The target is an ArnR1-like winged helix-turn-helix domain-containing protein from unclassified Nitrososphaerota.

Target sequence: MSAAYGTNLMSSVMEGKTISRKVNFRCKHEILRDILGYVKEQPRIKTHIMHHCNLSYTMLSFYLQLCIGMGLLVWDLSNSGALRITESGHRLFQVLMMLKGGM

Starting binder sequence: NEEEFEEISEILDELKPAIDKFQRRVYQAIIRIQRREEEGIEIEDVELRNIEQRLRQVEFLLEFLDELEERYDELIREN

Predicted complex (target, then binder):
């Protein structure tokens, strides 16, 4: 145990870093997937997205600005205050669903 | 699995230029703020906070792209 513990301490530090990275990707990945999936069904206003995805106002602002800036969501001019998904957003959602399945 | 390769590859080809464009817009905004400071124009705190948020979004997107590329490479190695 002691020798294995000493050697594994270095491995544990590296694994801890790897684990944190994977958790961060999953969380970001899951939030993005949830937003795109919800808006994919129909245009949604910001407060509905916030409640459905269980986001703080700060997180909502971050992810919506990111989605709009990347062309994944756009403002629905025919439905004031609502966001609709674009073709690019739809494709990214499909890829995110494939990754969730672990293929 | 070839369908997965093609779909991921297509979104990667789309994401890379979109992320580059997003990043260029952020850097252009920073340059404009720097020029206004040099001219003595006051920069509001909300502008600085917006730039900080956009920089964090760039970091998010670059990390996301790296992770997606890594997943693509894993799929290639498995096949």
């Amino acid at each position: 145990m002691s020798a294995a513990y000493g050697t594994n301490l270095m491995s544990s530090v590296m694994e801890g870093k790897t684990i944190s990275r994977k958790v961060n990707f999953r969380c970001k990945h899951e939030i993005l997937r949830d937003i795109l999936g919800y808006v994919k069904e129909q245009p949604r206003i910001k407060t509905h997205i916030m409640h459905h995805c269980n986001l703080s106002y700060t997180m909502l602002s971050f992810y919506l600005q990111l989605c709009i800036g990347m062309g994944l969501l756009v403002w629905d001019l025919s439905n004031s205050g609502a966001l609709r998904i674009t073709e690019s957003g739809h494709r990214l959602f499909q890829v995110l669903m494939m990754l969730k399945g672990g293929m | 699995n070839e369908e997965e390769f093609e779909e991921i590859s297509e979104i990667l080809d789309e994401l890379k230029p979109a992320i580059d464009k997003f990043q260029r817009r952020v850097y252009q905004a920073i340059i404009r703020i720097q020029r206004r400071e040099e001219e003595g124009i006051e920069i509001e705190d909300v502008e600085l906070r917006n730039i900080e948020q956009r920089l964090r979004q760039v970091e998010f997107l670059l990390e996301f792209l790296d992770e997606l590329e890594e997943r693509y490479d894993e799929l290639i190695r498995e096949n």

All structures and outcomes below are predictions from a structural model and have not been verified by experiment.

## Mutant 1: E67D

According to the model, E67D likely enhances binding over the starting design. Glu67, in the binder's second helix, rests against target Phe25, and the shorter Asp keeps both that contact and the negative charge. The small contact changes along the first helix do not clearly explain the gain. This mutant becomes the running best.

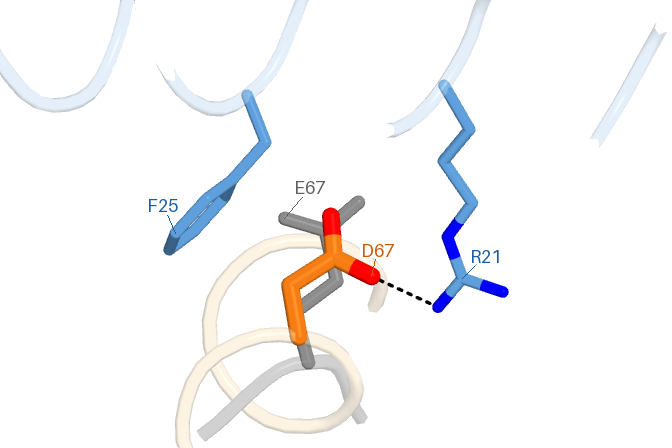
E67D beside target Arg21 and Phe25, with the old side chain in gray, the new one in orange and target residues in blue. Here and below, any dashes link polar atoms that lie close in one sampled model; some don't hold up in repeat predictions, and the text doesn't count them.

## Mutant 2: Q57I and F64L

The Q57I/F64L form is predicted to perform better than the running best. In the second helix, Ile57 gives up the hydrogen bonds Gln made to target Gln65 and the Phe62 backbone, but still lies against Phe62, Gln65 and Leu66. A nonpolar side chain plausibly suits this largely hydrophobic patch. Leu64 keeps target His29 and Leu92 while losing Phe25, Leu32 and Leu96. Neither substitution can be credited alone, and both are carried forward.

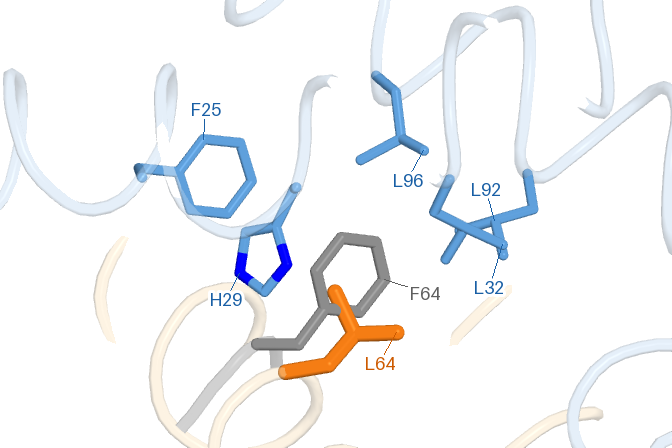
F64L among target Phe25, His29, Leu32, Leu92 and Leu96.

## Mutant 3: I11A and R54K

With I11A and R54K, predicted binding stays put. Ile11, in the first helix, meets target Arg91, Leu92 and Val95, whereas Ala only grazes Val95. Lys54 likewise retains just a trace of the contact Arg made with target Gln65. Neither original side chain seems essential, but the running best is unchanged.

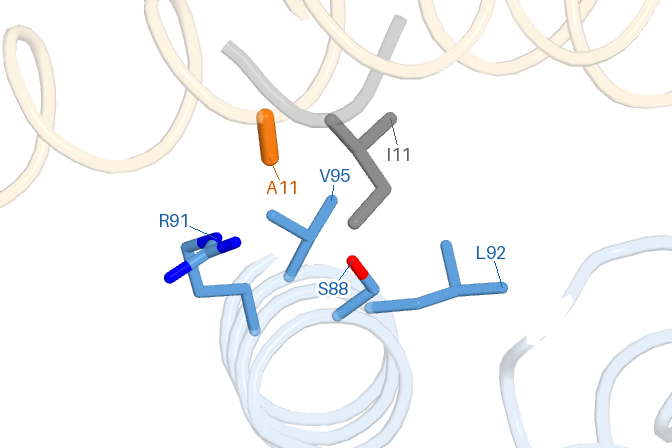
I11A near target Ser88, Arg91, Leu92 and Val95.

## Mutant 4: Q53E and L68H

The Q53E/L68H mutant shows a large loss in computed affinity. Binder Gln53 hydrogen-bonds to target Ser61 and Gln65 and leans on Phe62, while Leu68 skims target Val95 and Leu99. The model cannot place the mutant reliably, so its contacts are unknown. Glu lacks the amide hydrogen-bond donor and His brings polarity to a hydrophobic surface; either could be responsible. Both are discarded.

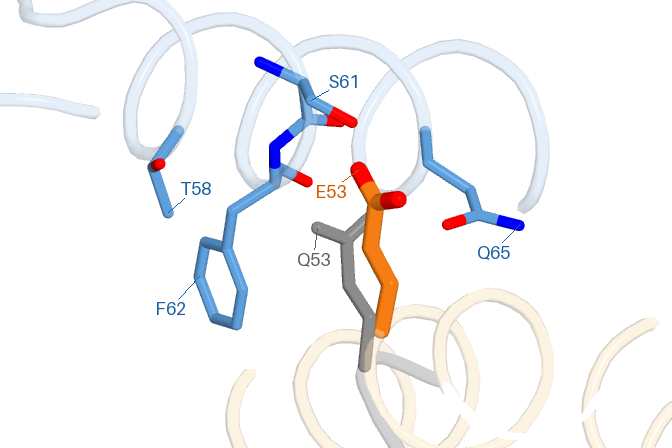
Q53E, laid onto the earlier design's pose, with target Thr58, Ser61, Phe62 and Gln65.

## Mutant 5: E14L and L64D

When E14L and L64D are introduced, modelled binding drops sharply. Binder Glu14 forms a hydrogen bond to target Ser88 and a salt bridge with Arg91, and Leu can make neither. Asp64 would put a charge where Leu meets target His29 and Leu92, probably a costly place to bury one. No dependable binding geometry emerges, and the two effects cannot be separated. Neither substitution is kept.

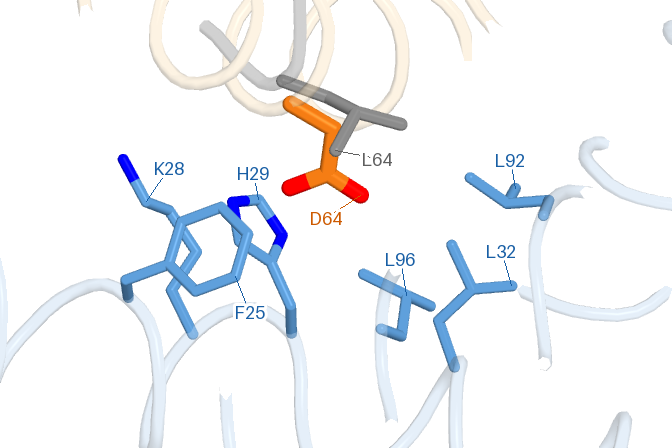
L64D, laid onto the earlier design's pose, with target Phe25, Lys28, His29, Leu32, Leu92 and Leu96.

## Mutant 6: F60Y

The binder is modified by F60Y, and its predicted affinity holds steady. Phe60, midway along the second helix, nestles among target Lys28, Leu32, Phe62, Tyr63 and Leu66. Tyr keeps all but Leu32 and adds hydrogen bonds to His29 and the Lys28 backbone. These may only repay the cost of taking the hydroxyl out of water. Phe stays.

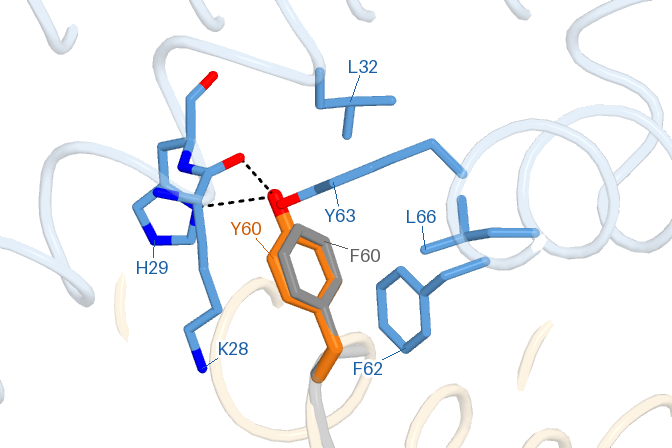
F60Y, with the old binder laid onto the new pose, among target Lys28, His29, Leu32, Phe62, Tyr63 and Leu66.

## Mutant 7: I11T

From what the model says, I11T likely enhances binding. Thr11 keeps the contacts Ile made with target Arg91 and Val95 but releases Leu92. Meanwhile, binder Ile8 gains contact with target Val95 and Met98, and binder Phe22 with Met70. Thr may be small enough to let the first helix settle while preserving contacts that Ala largely lost. This mutant becomes the running best.

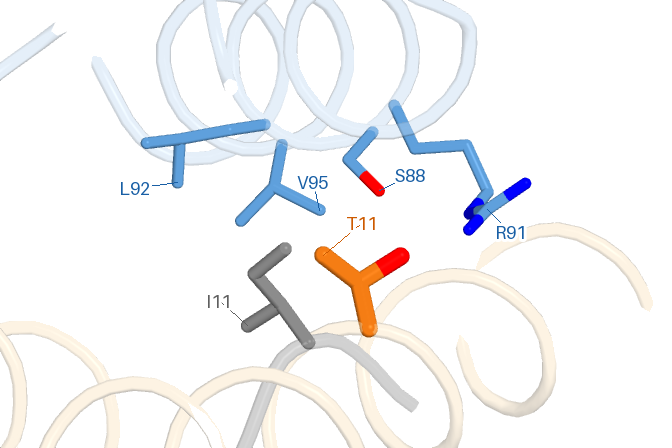
I11T near target Ser88, Arg91, Leu92 and Val95.

## Mutant 8: E70F

The E70F form is expected to perform on a par with the running best. Neither Glu nor Phe at this second-helix position makes lasting contact with the target, so the new ring has no partner to bury itself against. Glu is retained.

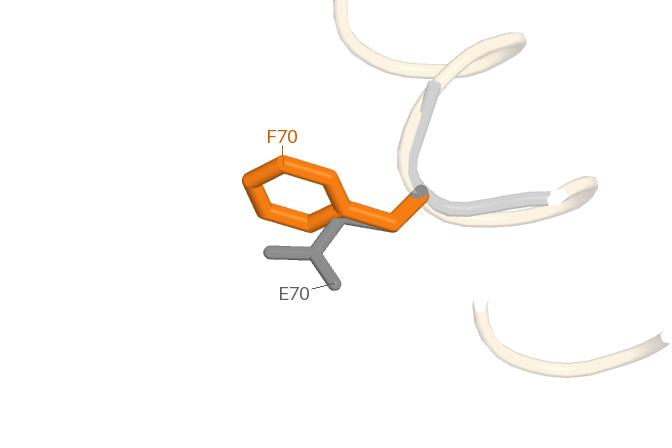
E70F, with the old binder laid onto the new pose and no target residue close enough to draw.

## Mutant 9: I57F

With I57F, predicted binding goes down steeply. Phe57 meets the same target residues as Ile (Phe62, Gln65 and Leu66), but the binder moves, and its Ile19 and Phe22 lose target Met70. The ring is probably too bulky to fit without displacing the helices. Ile stays.

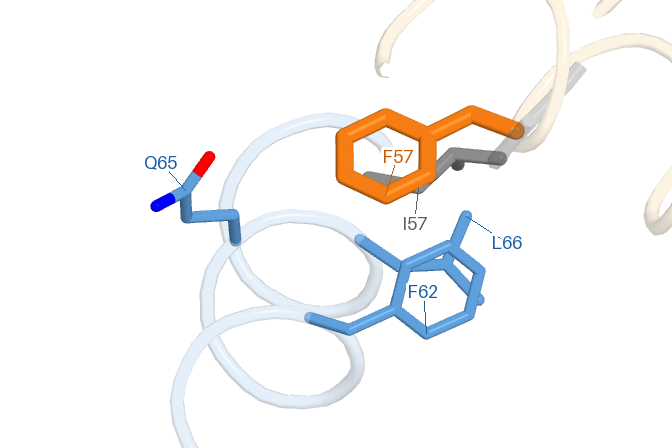
I57F against target Phe62, Gln65 and Leu66.

## Mutant 10: I8T

The I8T mutant shows essentially no change in computed affinity. In the first helix, Ile8 covers target Val95, Met98 and Leu99. Thr loses Leu99, while binder Phe5 picks up Met98, perhaps in compensation. The substitution is tolerated but not adopted.

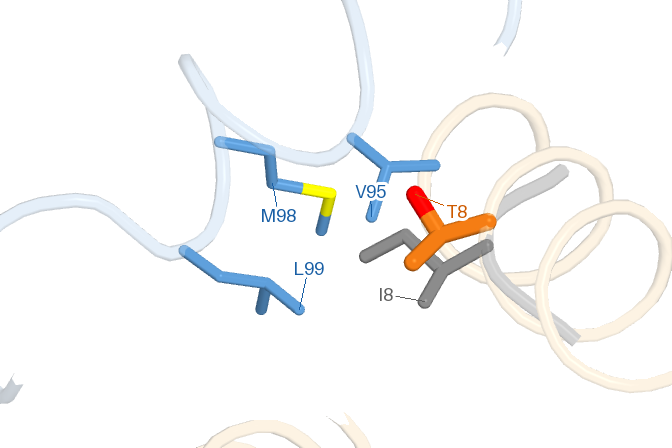
I8T beside target Val95, Met98 and Leu99.

## Mutant 11: R54E and I57M

When R54E and I57M are introduced, modelled binding drops. Glu54 loses the contact Arg made with target Gln65, while Met57 still reaches Phe62, Gln65 and Leu66. The binder repositions, and its Thr11 leaves target Arg91 and Val95. The charge reversal or the longer, more flexible Met could be the cause. Neither is kept.

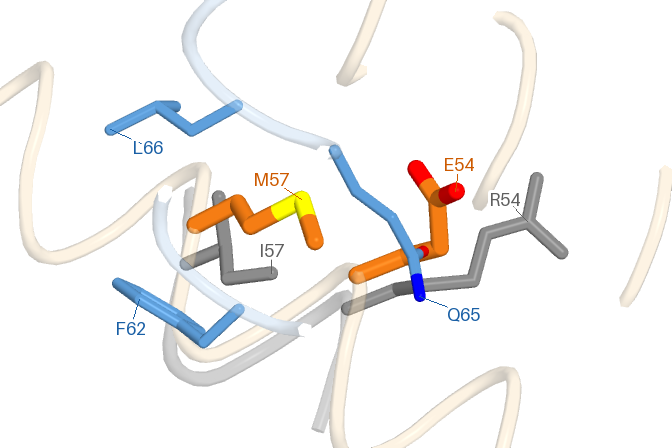
I57M and R54E, with the old binder laid onto the new pose, beside target Phe62, Gln65 and Leu66.

## Mutant 12: F60M and L64F

The binder is modified by F60M and L64F, and its predicted affinity falls sharply. Met60 keeps target Lys28, Phe62 and Leu66 but loses Tyr63. Phe64 keeps target His29 and trades Phe25 for Leu32, Leu92 and Leu96. Losing the ring at 60 may matter, but Phe64 also undoes part of an earlier favorable pair, so the cause remains open. Both are discarded.

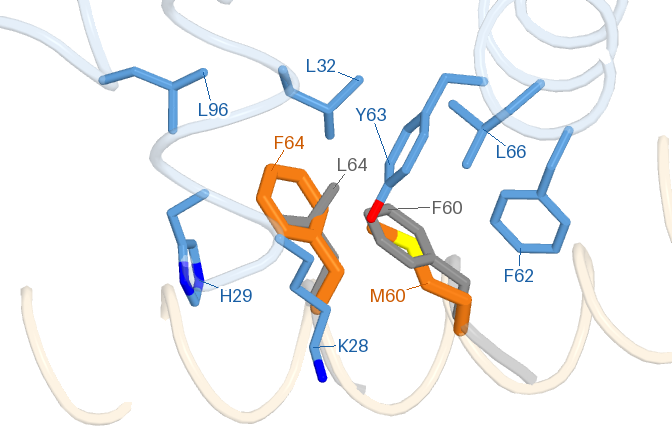
F60M and L64F, with the old binder laid onto the new pose, among target Lys28, His29, Leu32, Phe62, Tyr63, Leu66 and Leu96.

## Mutant 13: D67E and R71K

According to the model, D67E with R71K likely has no effect on binding. Glu67 exchanges Asp's contact with target Phe25 for a hydrogen bond to His29. Lys71, toward the end of the second helix, keeps target Leu99 but loses Gly102. Both charges are conserved, and the earlier advantage of Asp67 may depend on context. The running best stands.

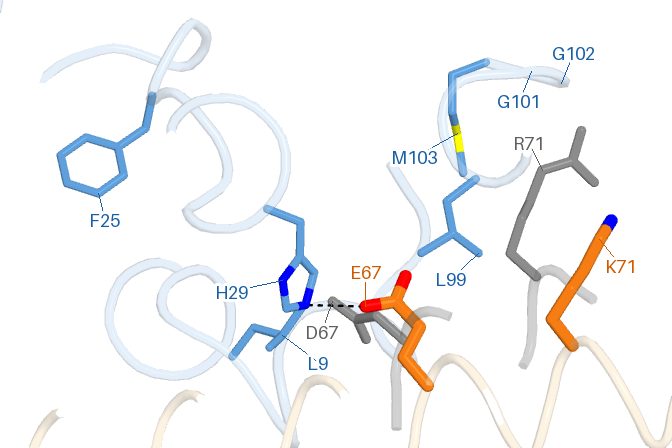
R71K and D67E with target Leu9, Phe25, His29, Leu99, Gly101, Gly102 and Met103.

## Mutant 14: E63N

The E63N form is predicted to perform about as well as the running best. Binder Glu63 only brushes target Arg21 and Phe25, and Asn makes no persistent contact, so there seems little to lose. Glu stays.

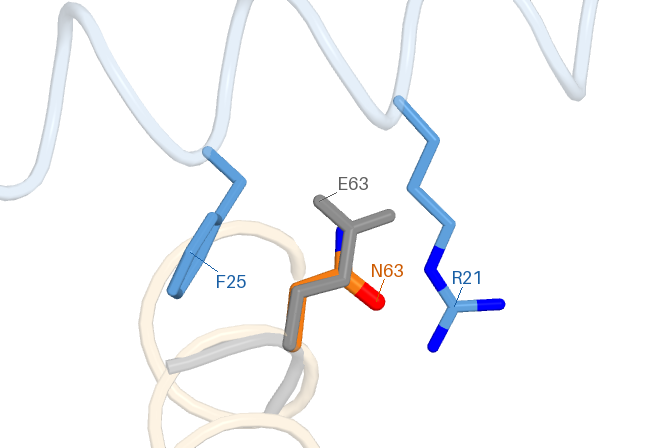
E63N near target Arg21 and Phe25.

## Mutant 15: A18Y and E63D

With A18Y and E63D, expected binding goes far down. In the first helix, Ala18 sits against target Met70; Tyr keeps this contact and also reaches Gly69, hydrogen-bonding to its backbone. Asp63 gains a salt bridge with target Lys28. However, the binder changes position, pulling its Ile8 off target Met98 and its Thr11 off Arg91 and Val95. The bulk of Tyr is a plausible cause, though it is not tested alone. Neither substitution is kept.

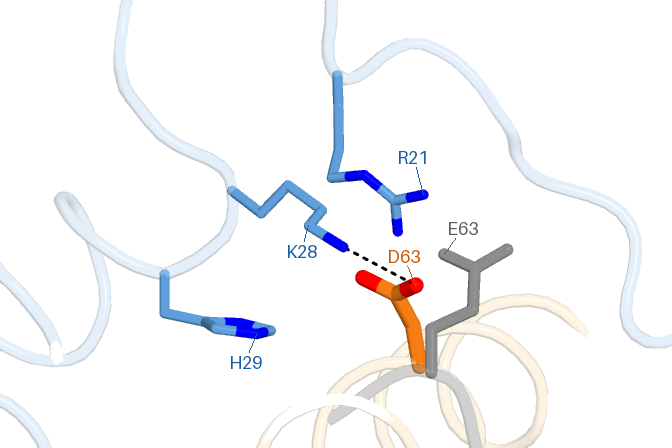
E63D, with the old binder laid onto the new pose, near target Arg21, Lys28 and His29.

## Mutant 16: R71Q

The R71Q mutant shows no appreciable change in computed affinity. Like Lys, Gln71 keeps target Leu99 and loses Gly102, suggesting that neither the charge nor the full reach of Arg is needed. Arg is retained.

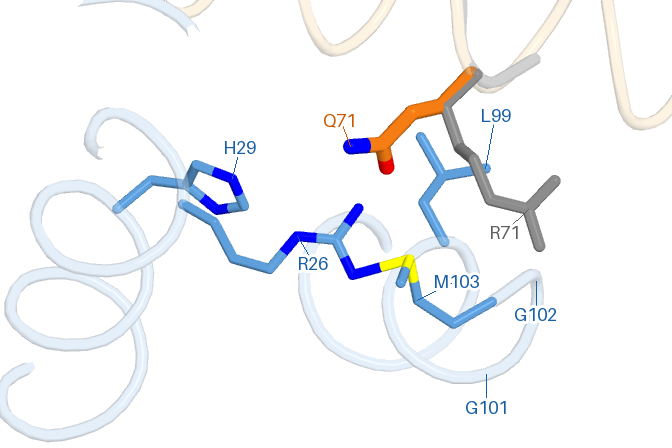
R71Q with target Arg26, His29, Leu99, Gly101, Gly102 and Met103.

## Mutant 17: A18W

When A18W is introduced, modelled binding drops sharply. Trp18 still meets target Met70, but binder Ile19 loses that residue. The hydrogen bonds from binder Arg25 to the target Gly69 backbone and from binder Gln53 to target Ser61 also disappear. Together with the Tyr18 mutant, this suggests that a large ring wedges the surfaces apart. Ala stays.

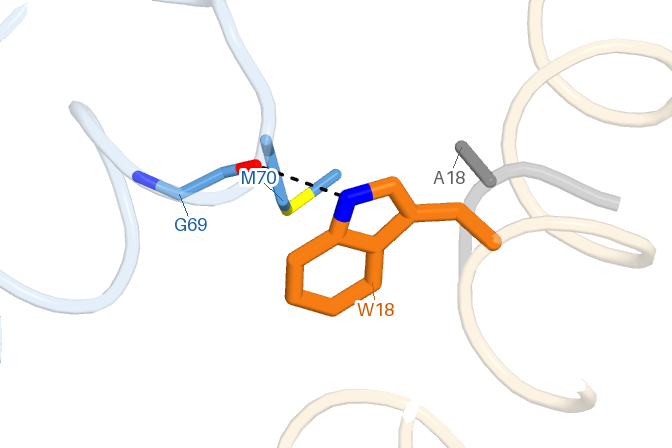
A18W beside target Gly69 and Met70.

## Mutant 18: F60Y

F60Y is made again, now alongside Thr11, and predicted affinity holds steady. Tyr60 once more hydrogen-bonds to target His29 and the Lys28 backbone. It keeps Phe's contacts with Lys28, Phe62 and Leu66 but exchanges Tyr63 for His29. The two rings appear interchangeable, and Phe is retained.

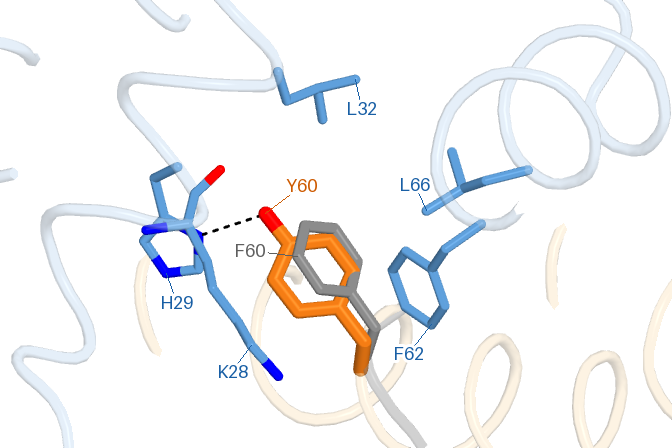
F60Y, with the old binder laid onto the new pose, among target Lys28, His29, Leu32, Phe62 and Leu66.

## The resulting design

The best design overall is mutant 7, which carries I11T, Q57I, F64L and E67D. It is predicted to bind far better than the starting design, and its interface is modelled with confidence.

Final binder sequence: NEEEFEEISETLDELKPAIDKFQRRVYQAIIRIQRREEEGIEIEDVELRNIEQRLRIVEFLLELLDDLEERYDELIREN

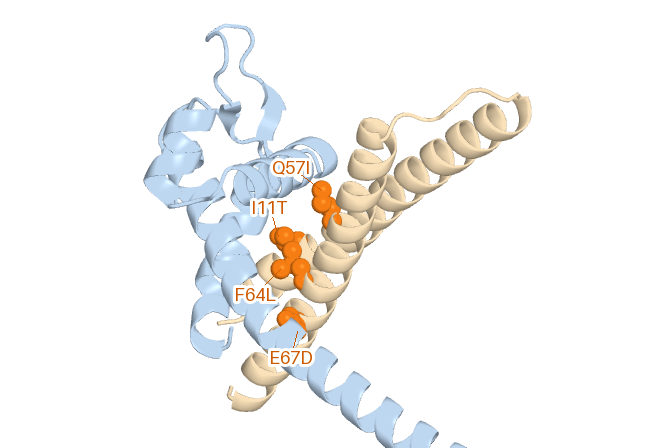
The whole final complex, with the target in pale blue, the binder in pale orange and side chains that differ from the start as orange spheres.

The predictions favor a largely hydrophobic interface with side chains of well-matched size. In the binder's second helix, they favor compact Ile57 and an aromatic Phe or Tyr at 60 against target Phe62 and Leu66, with Leu64 beside target Phe25 and His29. In the first helix, they favor a small Ala18 against target Met70, supported by Ile19 and Phe22, and Thr11 against target Arg91 and Val95.

Around this core, the preferred design keeps binder Gln53 hydrogen-bonded to target Ser61 and Gln65, Glu14 paired with target Arg91, and Leu68 against target Leu96 and Leu99, although none of these is tested alone. Asp is favored at 67, less consistently, and binder positions 8, 63, 70 and 71 tolerate the changes tried.

The clearest thing to avoid is a bulky ring at binder position 18 or 57. Charge at 53 or 64, Leu at 14, His at 68, Glu54 with Met57, and Met60 with Phe64 are also suspect, though each appears only in a double mutant. Extra hydrogen bonds and salt bridges bring no reliable predicted gain when set against keeping both helices closely seated on the target.